# Shaping an antibody interface on a core-binding domain protein

The target is a core-binding (CB) domain-containing protein from Gammaproteobacteria.

Target sequence: MSLKSPFLKGLQEEMRMRGYSISTEKTYLYWIKAFINFHHKRHPETIGTEEVTQFLVFLADQRNVAINTQKIALNALAYLRGK

Starting antibody Fv, numbered sequentially along each chain: VH: QITLKESGPTLVKPTQTLTLTCTFSGFSLSDPIILASWIRQPPGKALEWLALILLVVSYTNNPSLKSRLTVTKDTSKNQVVLTMTNMDPVDTATYYCARWSYYTKESYWGQGTLVTVSS VL: DIQMTQSPSSLSTSVGDRVTITCRASQGIDNYLAWYQQKPGKAPKLLIYEASNLQSGVASRFSGSGSGTDFTFTISSLQPEDVATYFCQQDYGDHYTFGQGTKLEIK

In silico complex, binder last:
Amino acid sequence: MSLKSPFLKGLQEEMRMRGYSISTEKTYLYWIKAFINFHHKRHPETIGTEEVTQFLVFLADQRNVAINTQKIALNALAYLRGK
Amino acid sequence: QITLKESGPTLVKPTQTLTLTCTFSGFSLSDPIILASWIRQPPGKALEWLALILLVVSYTNNPSLKSRLTVTKDTSKNQVVLTMTNMDPVDTATYYCARWSYYTKESYWGQGTLVTVSS
Amino acid sequence: DIQMTQSPSSLSTSVGDRVTITCRASQGIDNYLAWYQQKPGKAPKLLIYEASNLQSGVASRFSGSGSGTDFTFTISSLQPEDVATYFCQQDYGDHYTFGQGTKLEIK
Repeated sequence: MSLKSPFLKGLQEEMRMRGYSISTEKTYLYWIKAFINFHHKRHPETIGTEEVTQFLVFLADQRNVAINTQKIALNALAYLRGK
Repeated sequence: QITLKESGPTLVKPTQTLTLTCTFSGFSLSDPIILASWIRQPPGKALEWLALILLVVSYTNNPSLKSRLTVTKDTSKNQVVLTMTNMDPVDTATYYCARWSYYTKESYWGQGTLVTVSS
Repeated sequence: DIQMTQSPSSLSTSVGDRVTITCRASQGIDNYLAWYQQKPGKAPKLLIYEASNLQSGVASRFSGSGSGTDFTFTISSLQPEDVATYFCQQDYGDHYTFGQGTKLEIK
């Protein structure tokens, strides 16, 4: 995966240190990037419960995303929230 | 302290509708990283996930039960409600509610309630 | 649908012994596997999440390993209080599924 952001590259390196598979790493980075872009690239440290809720509602309502996809996105966002 | 408690009838006749309520204490159901679920276990048998609920979206785990299950969430009462129609003796089981936090990686289960379906 | 095949179905061994239980998924599930302990009449208790992470408050004699399709749960030194049924569970796919369980007893 090609990463342009130092922040995303740092997350990638940490996931590898924690032993995440390449598939999980790509999935997490995809959803984290989608979440950041949904909030107009706001700094991740300002993102909390309300911002995660807005994104999940967007996925469910406007993108008609299945619940399993929402769970995958939520795993990625929970990882981000812990940073 | 996070606790969960299942409540509802313990005896149901065949064809009746079962309604079980899970009441949460010590945590808000409005947090989007919290997954709530219903699980059952027939006597002496394996666990079976029935339903999952995330925010306002619910999901029935077993497709054969999809037409029989409704799961709703009432954040003002901190409750998740399972409704299961057309009960049959094979549905006799201990019913559990559970919650998982994607953030803390903690799982909490209620004590379970045995629901017996017989005439 | 992702089937979880657990073995052995039952195990009888001695206090202090090393216990190994395996779980095989019918397709790759990465590390999205959990191990539960259930004592008679009690709700299941989560011991290990994401294949190898020990749940808070769980004794260090419990461990898990594996990824993909093959997973292992280990008790390094069996204690009397470890008598229980143990289940693996996957949450990778659209459906959560449990293994059939391993009943652990002391000789």

Every structure and binding effect described here is computed rather than measured.

## Heavy CDR-H3 and CDR-H1

Problem: Heavy Tyr102 rests against target Leu74 and Asn75. Is the Tyr102Phe variant going to bind the target worse?

Solution: No, it is predicted to bind better, and it becomes the working design. Phenylalanine keeps those contacts and adds target Lys71, while heavy Leu52 picks up target Ile67. Removing the hydroxyl may help the ring settle against the nonpolar parts of this helix.

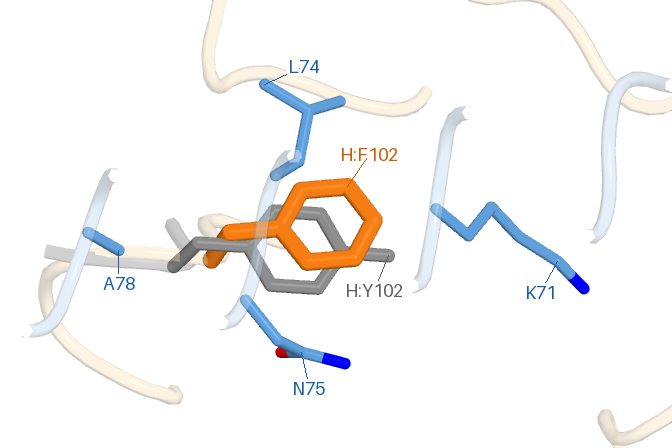
Heavy Tyr102Phe beside target Lys71, Leu74 and Asn75, with the old side chain gray, the new one orange and target residues blue. Each close-up shows one of several predicted models, with close polar atoms joined by dashes; the text follows the consensus of the predictions, so the two can differ.

Problem: Heavy Pro32 sits against target Thr49, Val52 and Thr53. Does the Pro32Ala variant show enhanced affinity over the working design?

Solution: No, predicted affinity is greatly diminished, so proline stays. No reliable bound arrangement emerges. Proline's ring probably both fills this patch and restrains the loop, jobs that alanine does poorly.

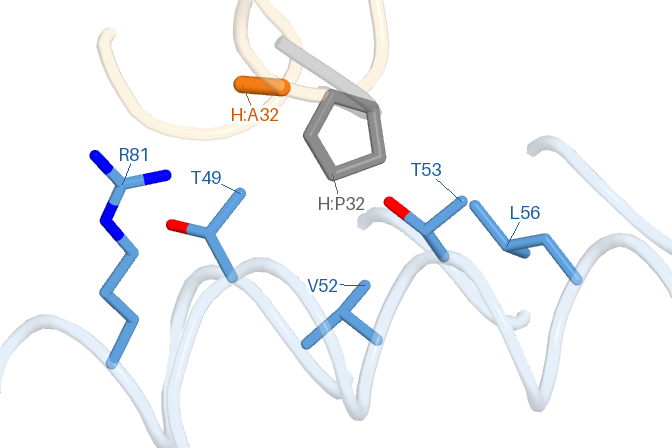
Heavy Pro32Ala laid onto the earlier design's pose, near target Thr49, Val52 and Thr53.

Problem: Heavy Pro32Trp offers the same patch a much larger ring. Is it deleterious to binding?

Solution: Yes, it is predicted to be severely deleterious and is dropped. The antibody's placement is again uncertain. With both a smaller and a larger residue faring badly, proline's particular shape seems to matter.

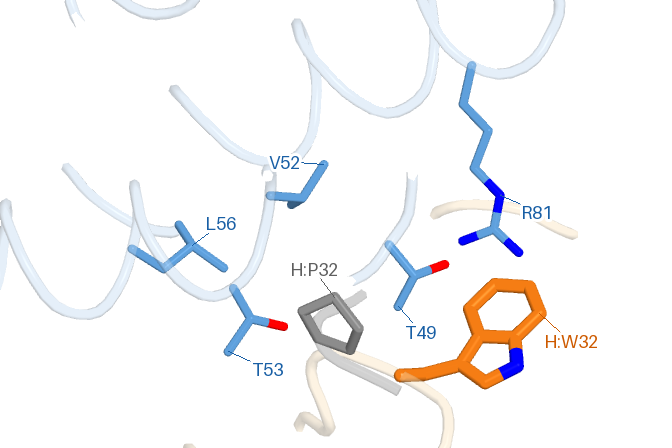
Heavy Pro32Trp overlaid on the earlier design's pose, near target Thr49, Val52 and Thr53.

Problem: Heavy Asp31 forms a salt bridge with target Arg81. What happens to binding when the antibody carries Asp31Glu?

Solution: Binding is expected to deteriorate, so aspartate stays. The charge is unchanged, which suggests that glutamate's extra length fits poorly, but the modelled complex is too uncertain to show how.

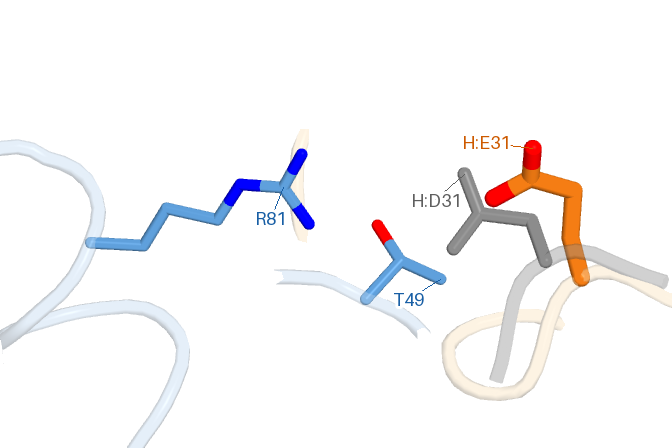
Heavy Asp31Glu with target Thr49 and Arg81.

## Heavy CDR-H2 near target Ile67

Problem: Heavy Leu52 leans on target Ile67. Is the Leu52Asn variant going to bind worse?

Solution: Yes, predicted binding is worse, and leucine is kept. There is no dependable pose to inspect, but a polar amide is probably a poor partner for isoleucine's hydrocarbon side chain.

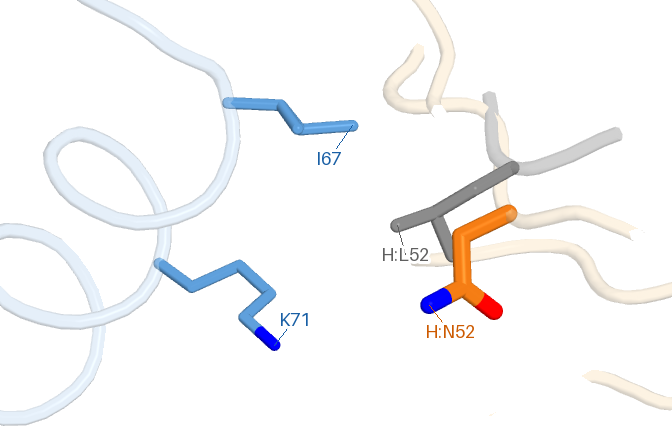
Heavy Leu52Asn with target Ile67 and Lys71.

Problem: Heavy Thr60 has no consistent target contact at this step. Does Thr60Gly enhance affinity over the working design?

Solution: No, computed affinity is diminished, so threonine stays. Glycine makes no lasting contact either, but heavy Leu54 loses target Ile67 while heavy Leu55 gains target Leu56. Glycine's flexibility may let the loop shift, disturbing the interface indirectly.

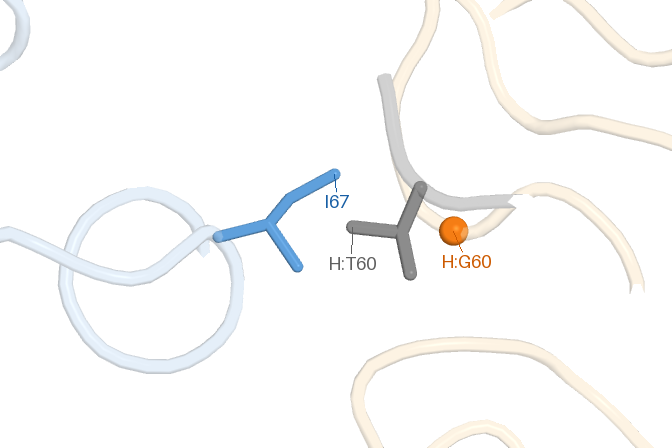
Heavy Thr60Gly with target Ile67.

## Heavy CDR-H1 and CDR-H2 against the helices

Problem: Heavy Ile33 only grazes target Leu74 and Arg81. Is Ile33Trp deleterious to binding?

Solution: No, it is predicted to be highly advantageous, and it joins the working design. Tryptophan spreads across target Val52, Leu74, Leu77, Ala78 and Arg81, likely filling a largely hydrophobic surface that isoleucine cannot span. That apparently outweighs losing both the salt bridge from heavy Asp31 to target Arg81 and the contact between heavy Tyr103 and target Gly82.

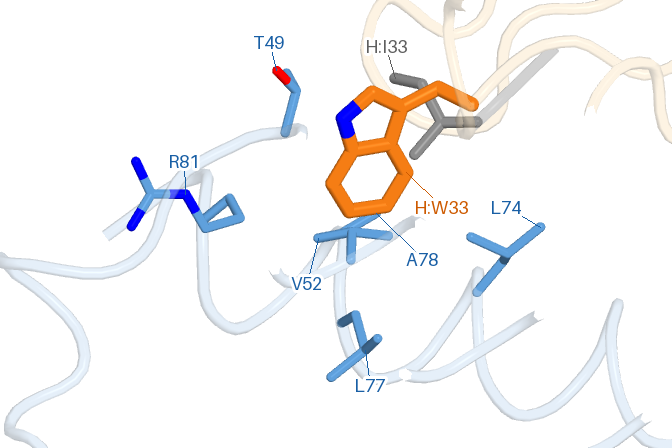
Heavy Ile33Trp with target Val52, Leu74, Leu77, Ala78 and Arg81.

Problem: With tryptophan next door, heavy Pro32 still meets target Thr49, Val52 and Thr53. What happens to binding with Pro32Ala in this setting?

Solution: Modelled binding deteriorates, and proline is retained. Alanine keeps target Val52 and Thr53 but loses Thr49, and heavy Trp33 loses target Arg81. The penalty is smaller than before, perhaps because tryptophan anchors the loop, though proline still seems to help position it.

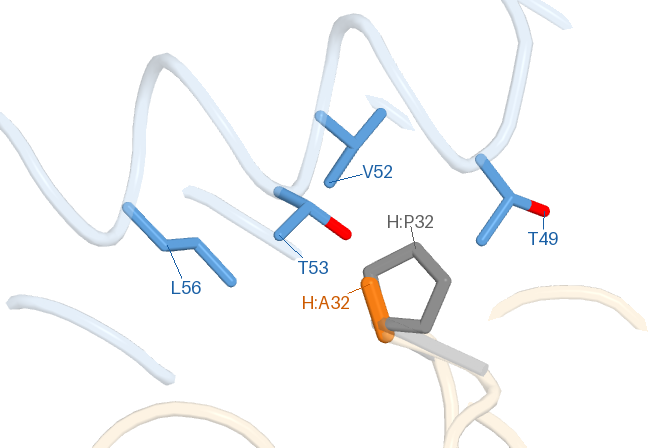
Heavy Pro32Ala with target Thr49, Val52, Thr53 and Leu56.

Problem: Heavy Val57 touches target Gln70. Is the heavy Val57Thr variant going to bind worse?

Solution: No, better binding is predicted, and the substitution is carried forward. Threonine hydrogen-bonds to target Gln70 and nestles against the target's Leu56, Val57 and Ala60. It resembles valine in shape but swaps a methyl for a hydroxyl, which probably suits a spot where an amide borders nonpolar residues.

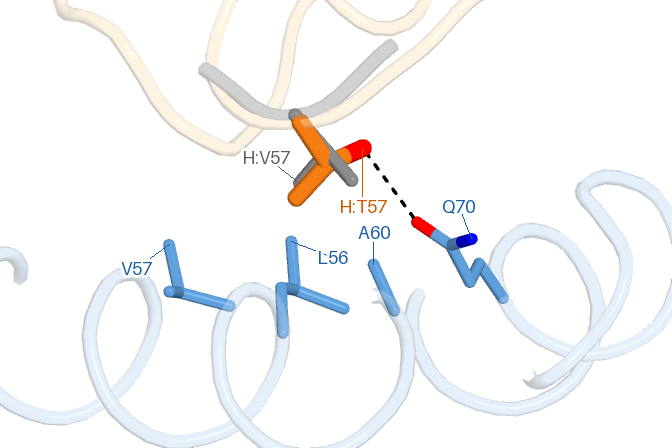
Heavy Val57Thr with target Leu56, Val57, Ala60 and Gln70.

## Light and heavy loops around target Ile67 and Lys71

Problem: Light Gly93, in CDR-L3, hydrogen-bonds through its backbone to target Lys71. Does the Gly93Asn variant show enhanced affinity?

Solution: No, predicted affinity is comparable, and glycine stays. The backbone bond persists, and light Tyr96 gains packing against target Lys71. A bond made by the main chain plausibly depends little on the side chain.

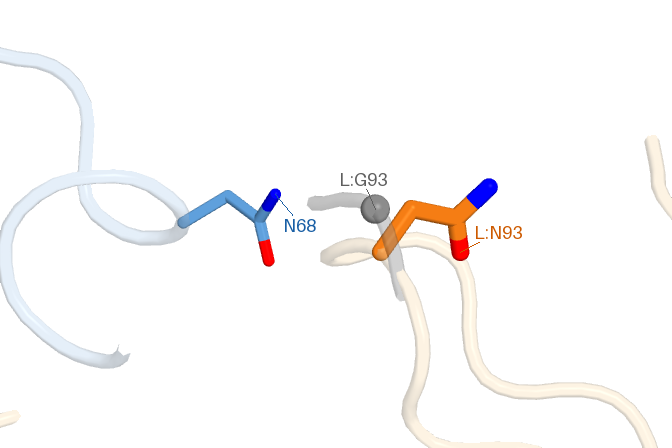
Light Gly93Asn with target Asn68.

Problem: Heavy Ile53, in CDR-H2, just brushes target Ile67. Is Ile53Met deleterious to binding?

Solution: No, it is computed to be neutral and is not adopted. Methionine finds no stable contact, suggesting that this position contributes little directly.

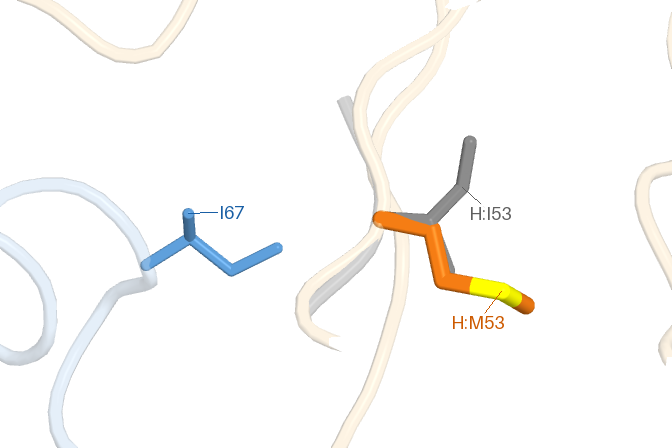
Heavy Ile53Met with target Ile67.

Problem: Light Tyr96, in CDR-L3, hydrogen-bonds to target Lys71. What happens to binding when the antibody carries Tyr96Asp?

Solution: Binding is expected to stay level, so tyrosine remains. Aspartate forms a salt bridge with that lysine, but light Tyr92 loses its backbone hydrogen bond to target Asn68. This loss, or the cost of stripping water from a charged group, may cancel the gain.

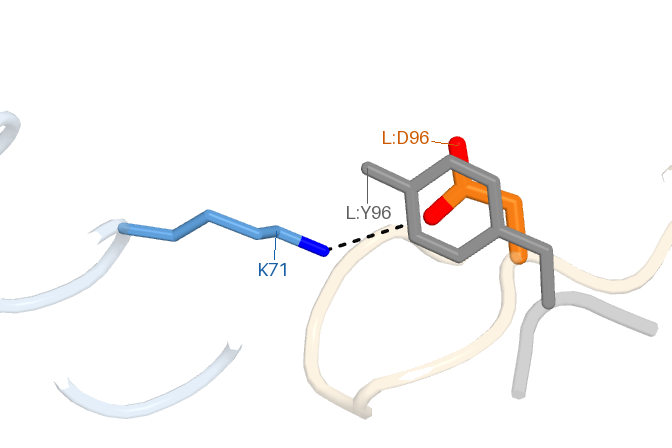
Light Tyr96Asp with target Lys71.

Problem: In the current working design, heavy Thr60 lies against target Ile67. Is the Thr60Leu variant going to bind worse?

Solution: No, it is predicted to bind about equally, and threonine is kept. Leucine maintains the contact, while heavy Leu54 loses target Leu74. Since leucine is tolerated and glycine is not, having a side chain here may matter more than its polarity.

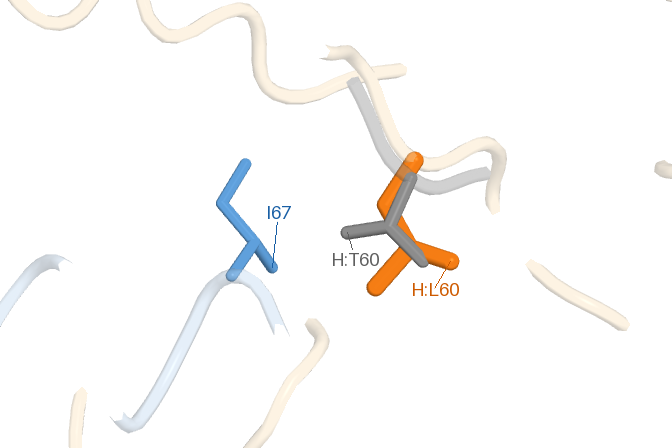
Heavy Thr60Leu with target Ile67.

## The loops facing target Asn75

Problem: Heavy Phe102 covers target Lys71, Leu74 and Asn75. Does Phe102Gln enhance affinity over the working design?

Solution: No, modelled affinity is comparable, so phenylalanine stays. Glutamine still touches target Leu74 and Asn75, and it hydrogen-bonds to Asn75 and the backbone of Lys71. Heavy Leu35, Leu52 and Tyr103 gain contact with target Lys71, Ile67 and Ala78 respectively, while heavy Leu54 loses target Leu74. The new bonds and shifted packing may make up for the missing ring.

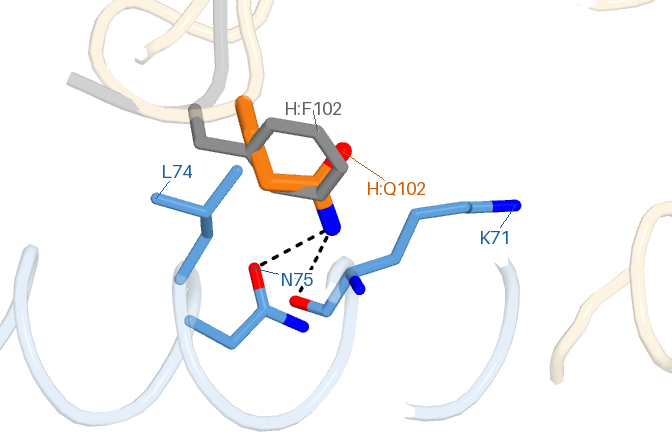
Heavy Phe102Gln with target Lys71, Leu74 and Asn75.

Problem: Light Tyr32, in CDR-L1, skims target Ile72 and Asn75. Is Tyr32His deleterious to binding?

Solution: No, the predicted effect is neutral, and the working design is unchanged. Histidine makes only glancing contact with target Tyr28 and Asn75. Light Tyr96 gains packing against target Lys71, and light Tyr92 loses its backbone bond to target Asn68. Light position 32 is probably too peripheral for this swap to matter.

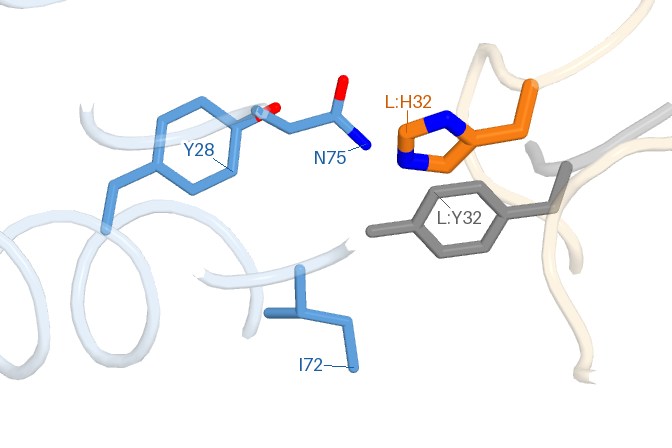
Light Tyr32His with target Tyr28, Ile72 and Asn75.

## The whole interface

The best design carries heavy Ile33Trp + Val57Thr + Tyr102Phe. It is predicted to bind far better than the starting design, and its interface is modelled with confidence.

Final sequence: VH: QITLKESGPTLVKPTQTLTLTCTFSGFSLSDPWILASWIRQPPGKALEWLALILLVTSYTNNPSLKSRLTVTKDTSKNQVVLTMTNMDPVDTATYYCARWSFYTKESYWGQGTLVTVSS VL: DIQMTQSPSSLSTSVGDRVTITCRASQGIDNYLAWYQQKPGKAPKLLIYEASNLQSGVASRFSGSGSGTDFTFTISSLQPEDVATYFCQQDYGDHYTFGQGTKLEIK

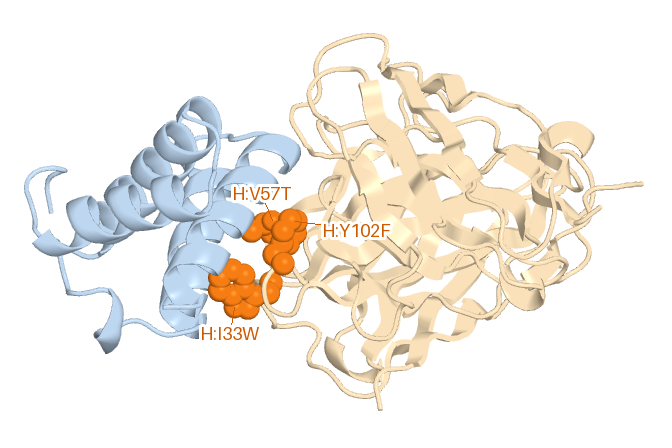
The whole final complex, with the target pale blue, the antibody pale orange and the side chains that differ from the start as orange spheres.

The predictions favor a binder that covers the nonpolar faces of this target's helices. The largest gain comes from tryptophan at heavy 33, reaching from target Val52 across to Leu74, Leu77 and Ala78, with a rigid proline beside it at heavy 32. At heavy 57 they favor threonine, which combines compact packing with a hydrogen bond to target Gln70. At heavy 102, phenylalanine does better than tyrosine, and glutamine serves about as well as phenylalanine, so an aromatic ring appears optional.

Around these positions, heavy Leu54 lies against target Ile67, Gln70 and Leu74, and heavy Tyr103 meets target Arg81. Light CDR-L3 hydrogen-bonds to target Asn68 and Lys71, largely through backbone atoms, and adding a salt bridge there brings no predicted benefit.

The computed results argue against replacing heavy Pro32 with alanine or tryptophan, putting polar asparagine at heavy 52, introducing glycine at heavy 60, or lengthening heavy Asp31 while it pairs with target Arg81.